Side-chain swaps in a minibinder against APOBEC-1

The target was the C->U-editing enzyme APOBEC-1 from Pongo pygmaeus.

Target sequence: MTSEKGPSTGDPTLRRRIESWEFDVFYDPRELRKETCLLYEIKWGMSRKIWRSSGKNTTNHVEVNFIKKFTSERRFHSSISCSITWFLSWSPCWECSQAIREFLSQHPGVTLVIYVARLFWHMDQRNRQGLRDLVNSGVTIQIMRASEYYHCWRNFVNYPPGDEAHWPQYPPLWMMLYALELHCIILSLPPCLKISRRWQNHLAFFRLHLQNCHYQTIPPHILLATGLIHPSVTWR

Starting binder sequence: MRKPFTKENKEELAALQNTDDRELAAFERFLIKNGLSEEKIAETMAELKHLAALYMEDFKEILHRRNE

This is the structural model for those sequences.
Amino acid sequence: MTSEKGPSTGDPTLRRRIESWEFDVFYDPRELRKETCLLYEIKWGMSRKIWRSSGKNTTNHVEVNFIKKFTSERRFHSSISCSITWFLSWSPCWECSQAIREFLSQHPGVTLVIYVARLFWHMDQRNRQGLRDLVNSGVTIQIMRASEYYHCWRNFVNYPPGDEAHWPQYPPLWMMLYALELHCIILSLPPCLKISRRWQNHLAFFRLHLQNCHYQTIPPHILLATGLIHPSVTWR
Amino acid sequence: MRKPFTKENKEELAALQNTDDRELAAFERFLIKNGLSEEKIAETMAELKHLAALYMEDFKEILHRRNE
């Protein structure tokens, strides 16, 4: 008899939790941390149990790391259906979008829903096409709103007892602005998300740091967030 | 039993509604400028108005939790 567990062999009720400061650093839609965090849930077959875990980018983007681990653990159980939900701090790039499509084509019993905190390099036509391809192939992609942030807080974050009600409450305007841009992407329209005053303040802060630290170049994640450079050149 | 929204809560809700109304109106103009059909514009704006209503309900829940 084969294992009924998903990609992880750990206890199905035991969840990896991230620290509250990590959640804030990665998932605040105003933050520009270059690393990507993935929080995920897998529901296998008819089981009522939900497997939860987390990942971060390494030499590979976190989406590729997930796919490699899932595929290596699933090859003996390819007929088992499952529902996967991703909570990504950055939306997939072009290359990851294609890897996801290939992964799903090889695993027809798998469904994937993707929630994202921020749109990664949304001005880049390749990244836009990647997201369109995913949606057209049946993947749900949505901007995280308060319900998803609260869900992640409750289920993935190691917070002190009594702090369940003190989860980070990010401004809904940012969520709306990203949702408008995602609609533009899906409709094959030009980018509509404008650099906000908050992004301008972040850029000014980084300019001050560059001057004070004699740093010769703007950090790549700032340039990527402003649309000034392409992520494939500088973003790991 | 939930407390009624304070005057400050009501001002925050109104400000969010006004911001959403402005952004949706600007986005509708953007769709028109880019040549979408009236049918596609109506469909898209209906989806976005529904989403904005969900954001408003999320914000109301946030305000209730602050007041508790």

All structures and binding outcomes described here were computed rather than measured.

1. F30->K with D58->E yielded a binder predicted to grip the target about as firmly as the starting design, which remained the running best. In the binder's first helix, K30 kept the phenylalanine's contacts with target C184, P190 and C192, lost target L189, and added a hydrogen bond to the P190 backbone. In its second helix, E58 preserved the salt bridge to target R145.

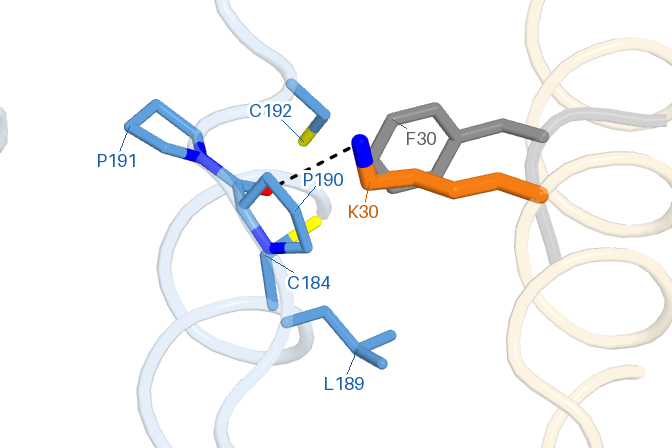
F30->K beside target C184, P190 and C192, with the old side chain gray, the new one orange and target residues blue. Dashes in these pictures mark polar contacts in a single prediction; the text counts only contacts that most of the models share.

2. Together, L36->Y, L54->W, D58->Q and R65->F severely compromised predicted affinity. The original side chains had touched target L189, R145 and Y150, but the mutant could not be placed reliably. Removing the charge that paired with R145 may have contributed, although that cannot be separated from the effect of three new aromatic side chains.

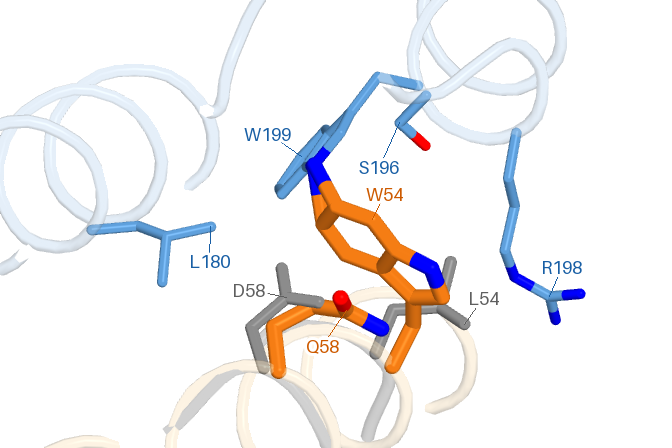
L54->W and D58->Q near target L180, R198 and W199, with the old binder laid onto the new pose.

3. With F27->L and L36->V, the modelled binder appeared to bind far less tightly. Binder F27 had rested against target L180, C184 and C192, and binder L36, in the loop, against target L189. Smaller side chains may have covered this hydrophobic patch poorly, but no dependable pose emerged to show it.

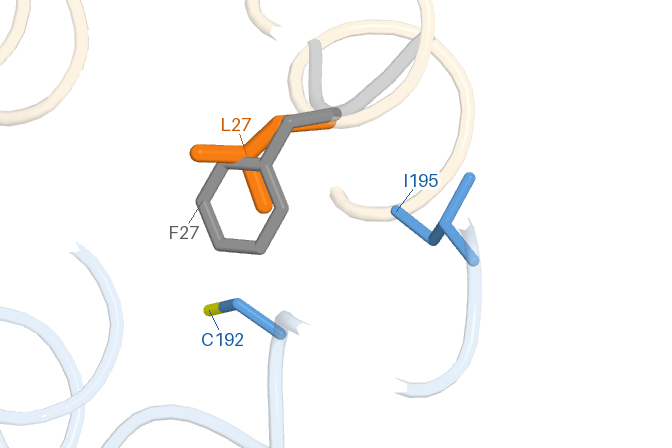
F27->L near target C192 and I195, with the old binder laid onto the new pose.

4. Predicted engagement with the target faded slightly in the mutant carrying D20->W and R65->W. Binder W20 lay against target M176 and L180, where aspartate had only grazed M176. Binder position 65 left target Y150 for E164, A165, W167 and Q169. The broader contacts did not explain the decline.

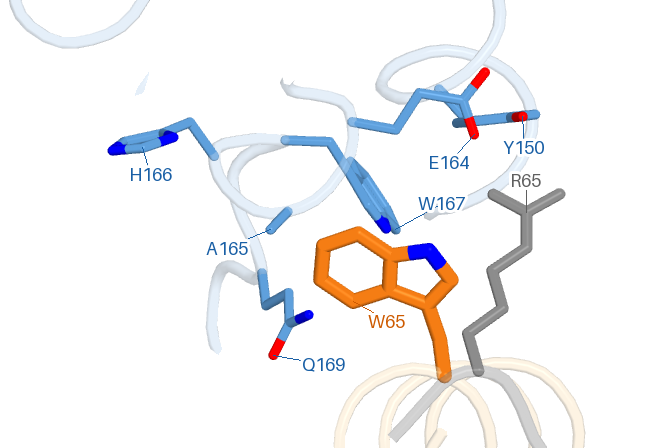
R65->W among target Y150, E164, W167 and Q169.

5. The mutant with L36->Y, K40->F, E47->T and R65->F, modelled with the target, was seemingly a much weaker binder. Binder L36 and R65 had contacted target L189 and Y150, while binder K40 and E47 had skimmed target L187 and H183. Its placement was uncertain, as with mutant 2, which cast suspicion on the shared L36->Y and R65->F without isolating either.

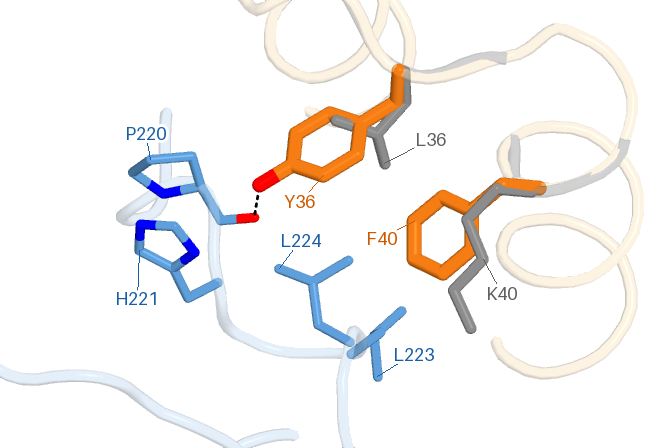
L36->Y and K40->F near target P220, H221 and L224, with the old binder superposed.

6. E23->L with D58->E yielded a binder predicted to grip the target more firmly, and it became the running best. Binder E23 had only brushed target L173, L177 and L180, whereas L23 settled against L177 in a shifted pose. Binder E58 kept the salt bridge to target R145 and added a hydrogen bond to target S147. Replacing a charge beside three leucines with a hydrophobic group plausibly helped, especially as mutant 1 had carried D58->E without benefit, but neither swap was tested alone.

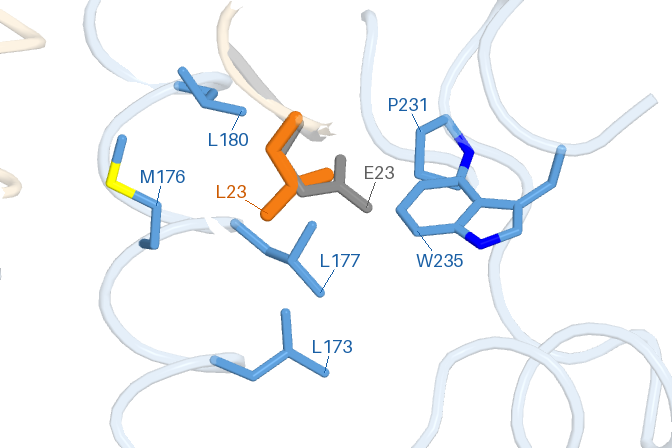
E23->L beside target L173, L177 and L180, with the old binder superposed.

7. The combination of L13->I, R22->E, F30->K and H50->N left predicted affinity about the same and was not retained. Binder K30 again traded contact with target L189 for a hydrogen bond to the target P190 backbone. Binder positions 13 and 50 had no stable target contact before or after, and binder E22 only grazed target T217 and L224.

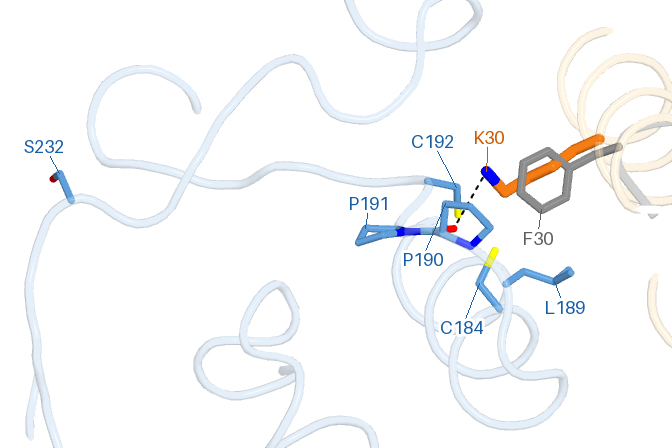
F30->K beside target C184, L189, P190 and C192.

8. With F30->K, E43->R, L48->M and E58->D, the modelled binder appeared to bind about as tightly, and the running best stood. Binder K30 hydrogen-bonded to the backbone of target P190 and P191, while binder M48 extended the leucine's contacts with target L180 and H183 to M176 and A179. Binder D58 held target R145 but lost S147, and position 43 stayed off the interface. Gains and losses may have cancelled.

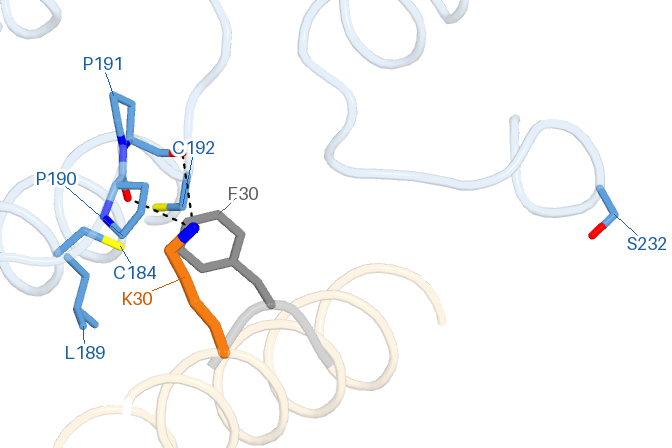
F30->K beside target C184, P190, P191 and C192.

9. Predicted engagement intensified slightly with E47->N and Y55->K, and both swaps entered the running best. Binder K55 lay against target P172, M175 and M176, giving up the tyrosine's contact with target R145 and its hydrogen bond to the M175 backbone. Binder position 47 lost a faint contact with target H183. The pose shifted and brought binder E61 and R65 against target W167, but the local changes offered no clear reason for the gain.

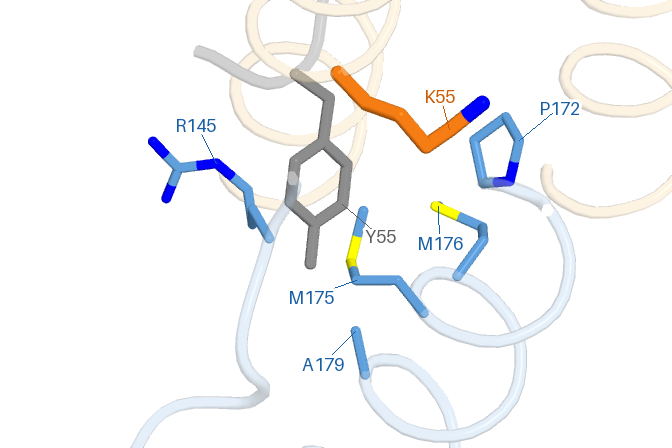
Y55->K among target R145, P172, M175 and M176.

10. The mutant with R22->K, L48->M, K55->Y and E58->D was, as modelled, probably a weaker binder than the running best. Binder Y55 recovered its hydrogen bond to the target M175 backbone, and binder K22 reached target Y215. Binder M48 still touched target L180 and H183, and binder D58 still paired with target R145. These contacts did not account for a loss.

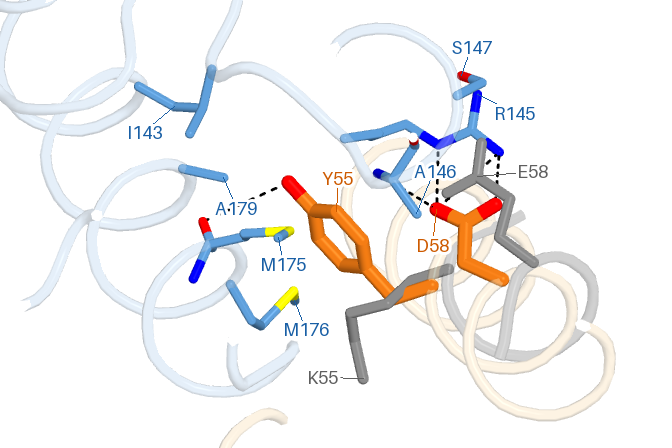
K55->Y and E58->D beside target R145, A146, M175 and M176.

11. D20->F with F30->K yielded a binder predicted to grip far less firmly than the running best. Binder F20 pressed against target M176 and binder K30 bonded to the target P190 backbone, but the pose shifted, separating binder L16, L36 and A52 from target P172, L189 and M176, respectively. Since F30->K had been tolerated before, the ring at position 20 was the likelier cause, consistent with the milder decline of mutant 4.

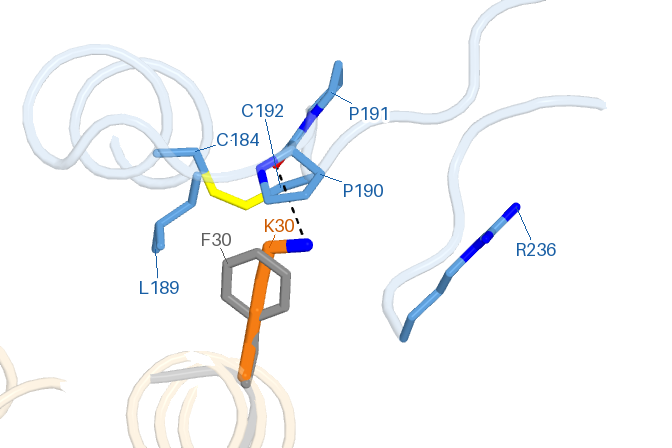
F30->K near target C184, P190 and C192, with the old binder superposed.

12. Together, F30->K, N47->E, K55->Y and F59->Q slightly boosted predicted affinity, giving a new running best in which positions 47 and 55 had their starting residues again. Binder Y55 regained target R145 and the hydrogen bond to the target M175 backbone. Binder K30 touched target C184 and C192 and bonded to the target P190 backbone, a role suited to lysine's hydrocarbon stem and amino tip. Binder E47 and Q59 only brushed target H183 and P172. No single swap could be credited.

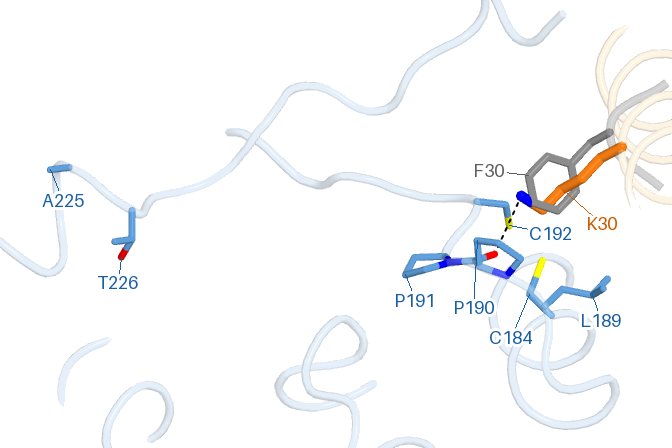
F30->K among target C184, L189, P190 and C192.

13. With K40->V and Q59->I, the modelled binder appeared to bind far less tightly. Binder K40 and Q59 had made only glancing contact with target L187 and P172, and the mutant had no reliable pose, so contacts gave no explanation. Both new residues are beta-branched and hydrophobic, and may have suited these sites on the second helix poorly.

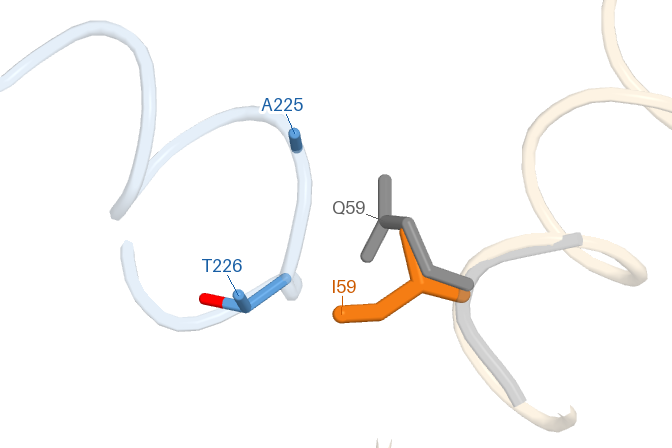
Q59->I near target A225 and T226, with the old binder superposed.

14. Predicted engagement faded sharply in the mutant carrying L23->Y and T44->S. Where binder L23 had touched target L177, the tyrosine also reached L173, L208, I218 and I222. Binder S44 gained a hydrogen bond to target H183, while binder I62 lost target W167. The larger ring may have disturbed the fit elsewhere, although the two swaps were not separated.

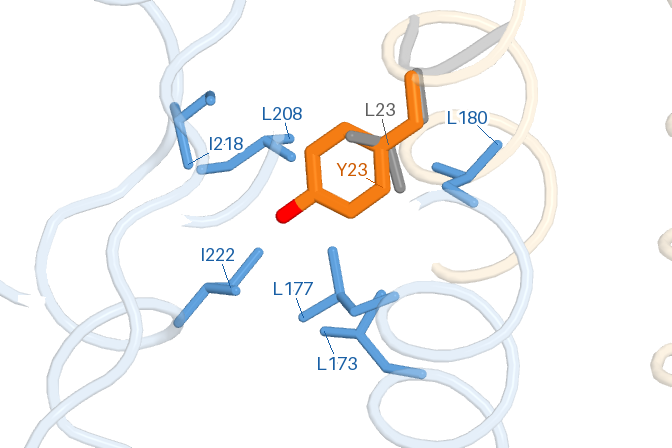
L23->Y among target L173, L177, L208, I218 and I222, with the old binder superposed.

15. The mutant with L48->M and E58->D, modelled with the target, was seemingly no different as a binder and was not carried forward. Binder M48 added target M176 to its contacts with L180 and H183, and binder D58 retained the salt bridge to target R145. As in mutant 8, either acid seemed able to serve that arginine.

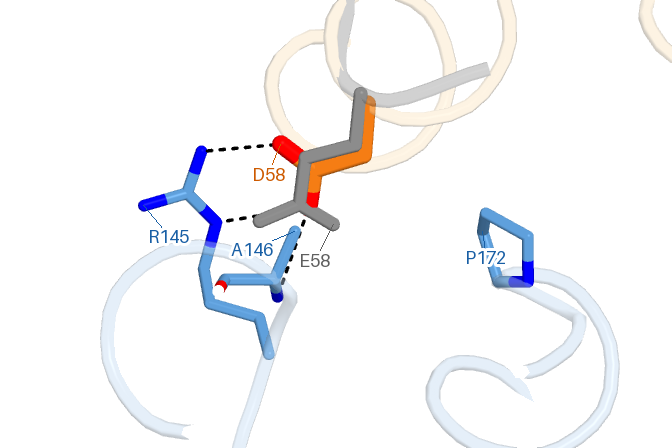
E58->D beside target R145, A146 and P172, with the old binder superposed.

16. A26->W with N34->R yielded a binder predicted to grip far less firmly. Binder A26 had made no stable contact, whereas the tryptophan reached target C192, L193, H221 and I222. Binder position 34 moved from target L189 to the backbone of P190 and P191. Binder K30 meanwhile lost target C184 and its bond to P190, suggesting that its larger neighbours had displaced it.

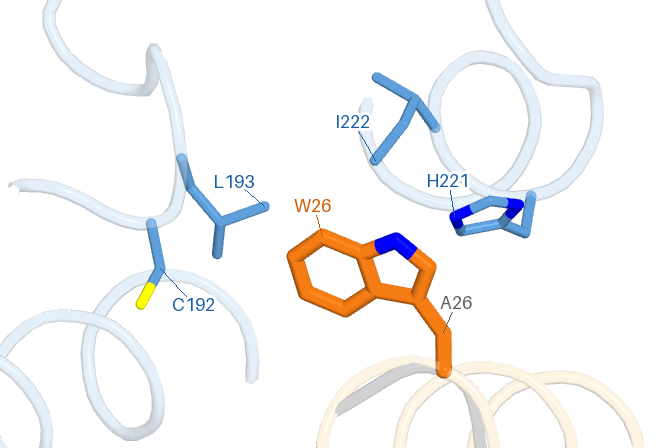
A26->W among target C192, L193, H221 and I222, with the old binder superposed.

17. The F27->V and R66->L swaps severely compromised predicted affinity. The binder adopted a different pose, with position 27 leaving target L180, H183 and C184 for T226. Binder position 66 exchanged a hydrogen bond to target Q169 for contacts with Y150 and A165. Taken with mutant 3, this suggested that the F27 ring anchored the pose, although both mutants carried a second swap.

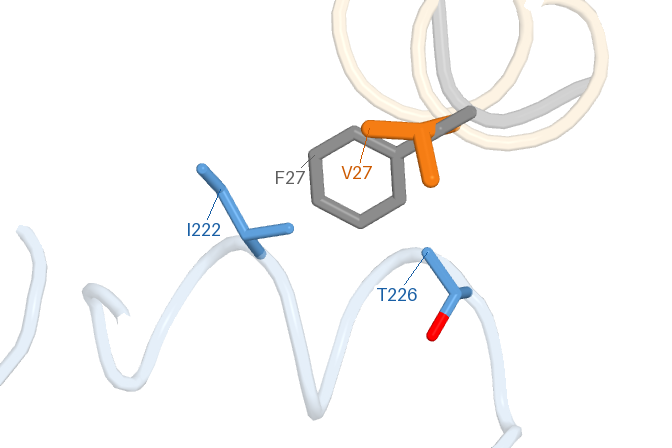
F27->V near target I222 and T226, with the old binder superposed.

18. With L24->I, R29->D, E47->R and I62->M, the modelled binder appeared to bind less tightly. Binder I24 kept target M176, and binder M62 kept target W167 and Q169 while adding A146. The two charge reversals lay at positions with little or no target contact, so the contacts left the decline unexplained.

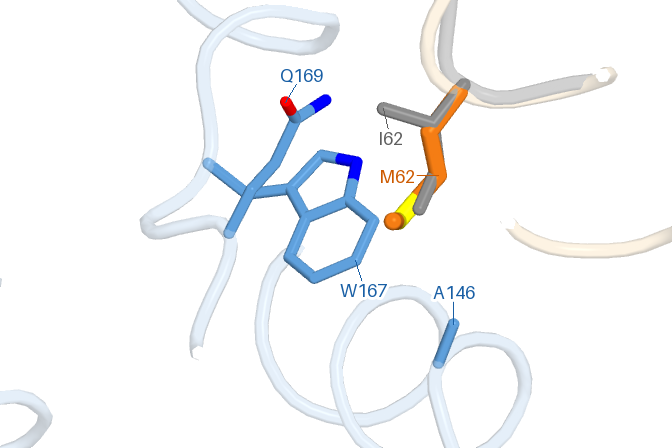
I62->M beside target A146, W167 and Q169.

19. Predicted engagement remained about steady with K30->L, E47->N, L48->H and A52->M, and the running best was unchanged. Binder L30 replaced the lysine's hydrogen bond with nonpolar contacts to target L189, P190 and C192. Binder H48 kept target L180 and H183 and hydrogen-bonded to the latter, while binder N47 made no stable contact. Binder M52 met target M176 more fully, but binder Y55 lost its bond to target M175, perhaps offsetting the gains.

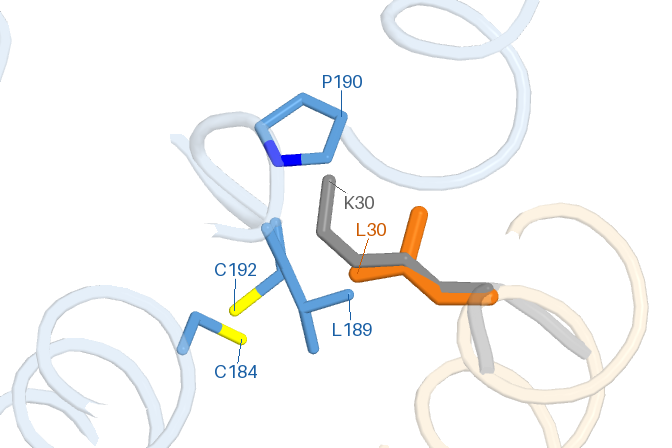
K30->L beside target C184, L189, P190 and C192, with the old binder superposed.

The best design overall was mutant 12, which was predicted to bind far better than the start and had a confidently modelled interface. It differed from the start by E23->L, F30->K, D58->E and F59->Q.

Final binder sequence: MRKPFTKENKEELAALQNTDDRLLAAFERKLIKNGLSEEKIAETMAELKHLAALYMEEQKEILHRRNE

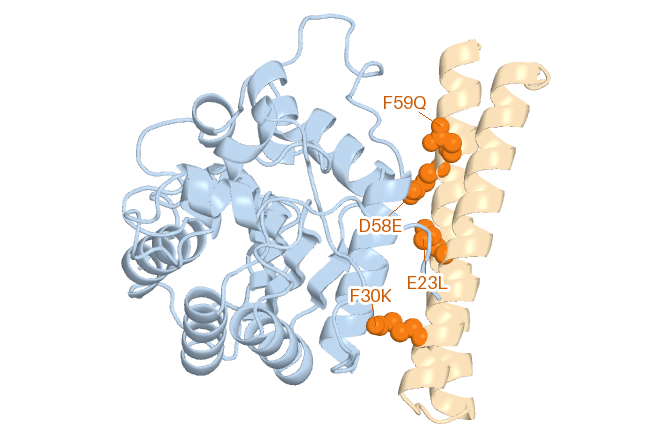
The final complex, with the target pale blue, the binder pale orange and the side chains that differ from the start as orange spheres.

The predictions favored a binder that covered the target's hydrophobic surface from P172 to C184, using binder L16, L23, L24, F27, L48 and Y55. Leucine at position 23 and phenylalanine at 27 appeared preferred, though these preferences were inferred from combined swaps. Position 48 tolerated methionine or histidine, and position 55 accepted tyrosine or lysine, both of which could lie along target M175 and M176.

Around that core, the predictions favored an acid of either length at binder position 58, facing target R145. Binder position 30, beside target P190 and C192, accepted lysine, phenylalanine or leucine. Binder I62 against target W167 and binder R66 hydrogen-bonded to target Q169 completed the modelled interface.

The predictions disfavored mutants that shrank binder F27, replaced L36 or K40, or placed aromatic residues at positions 20, 23, 26 or 65. Several of these gained contacts yet lost predicted affinity, so preserving the fit of both helices appeared to matter more than reaching additional target surface.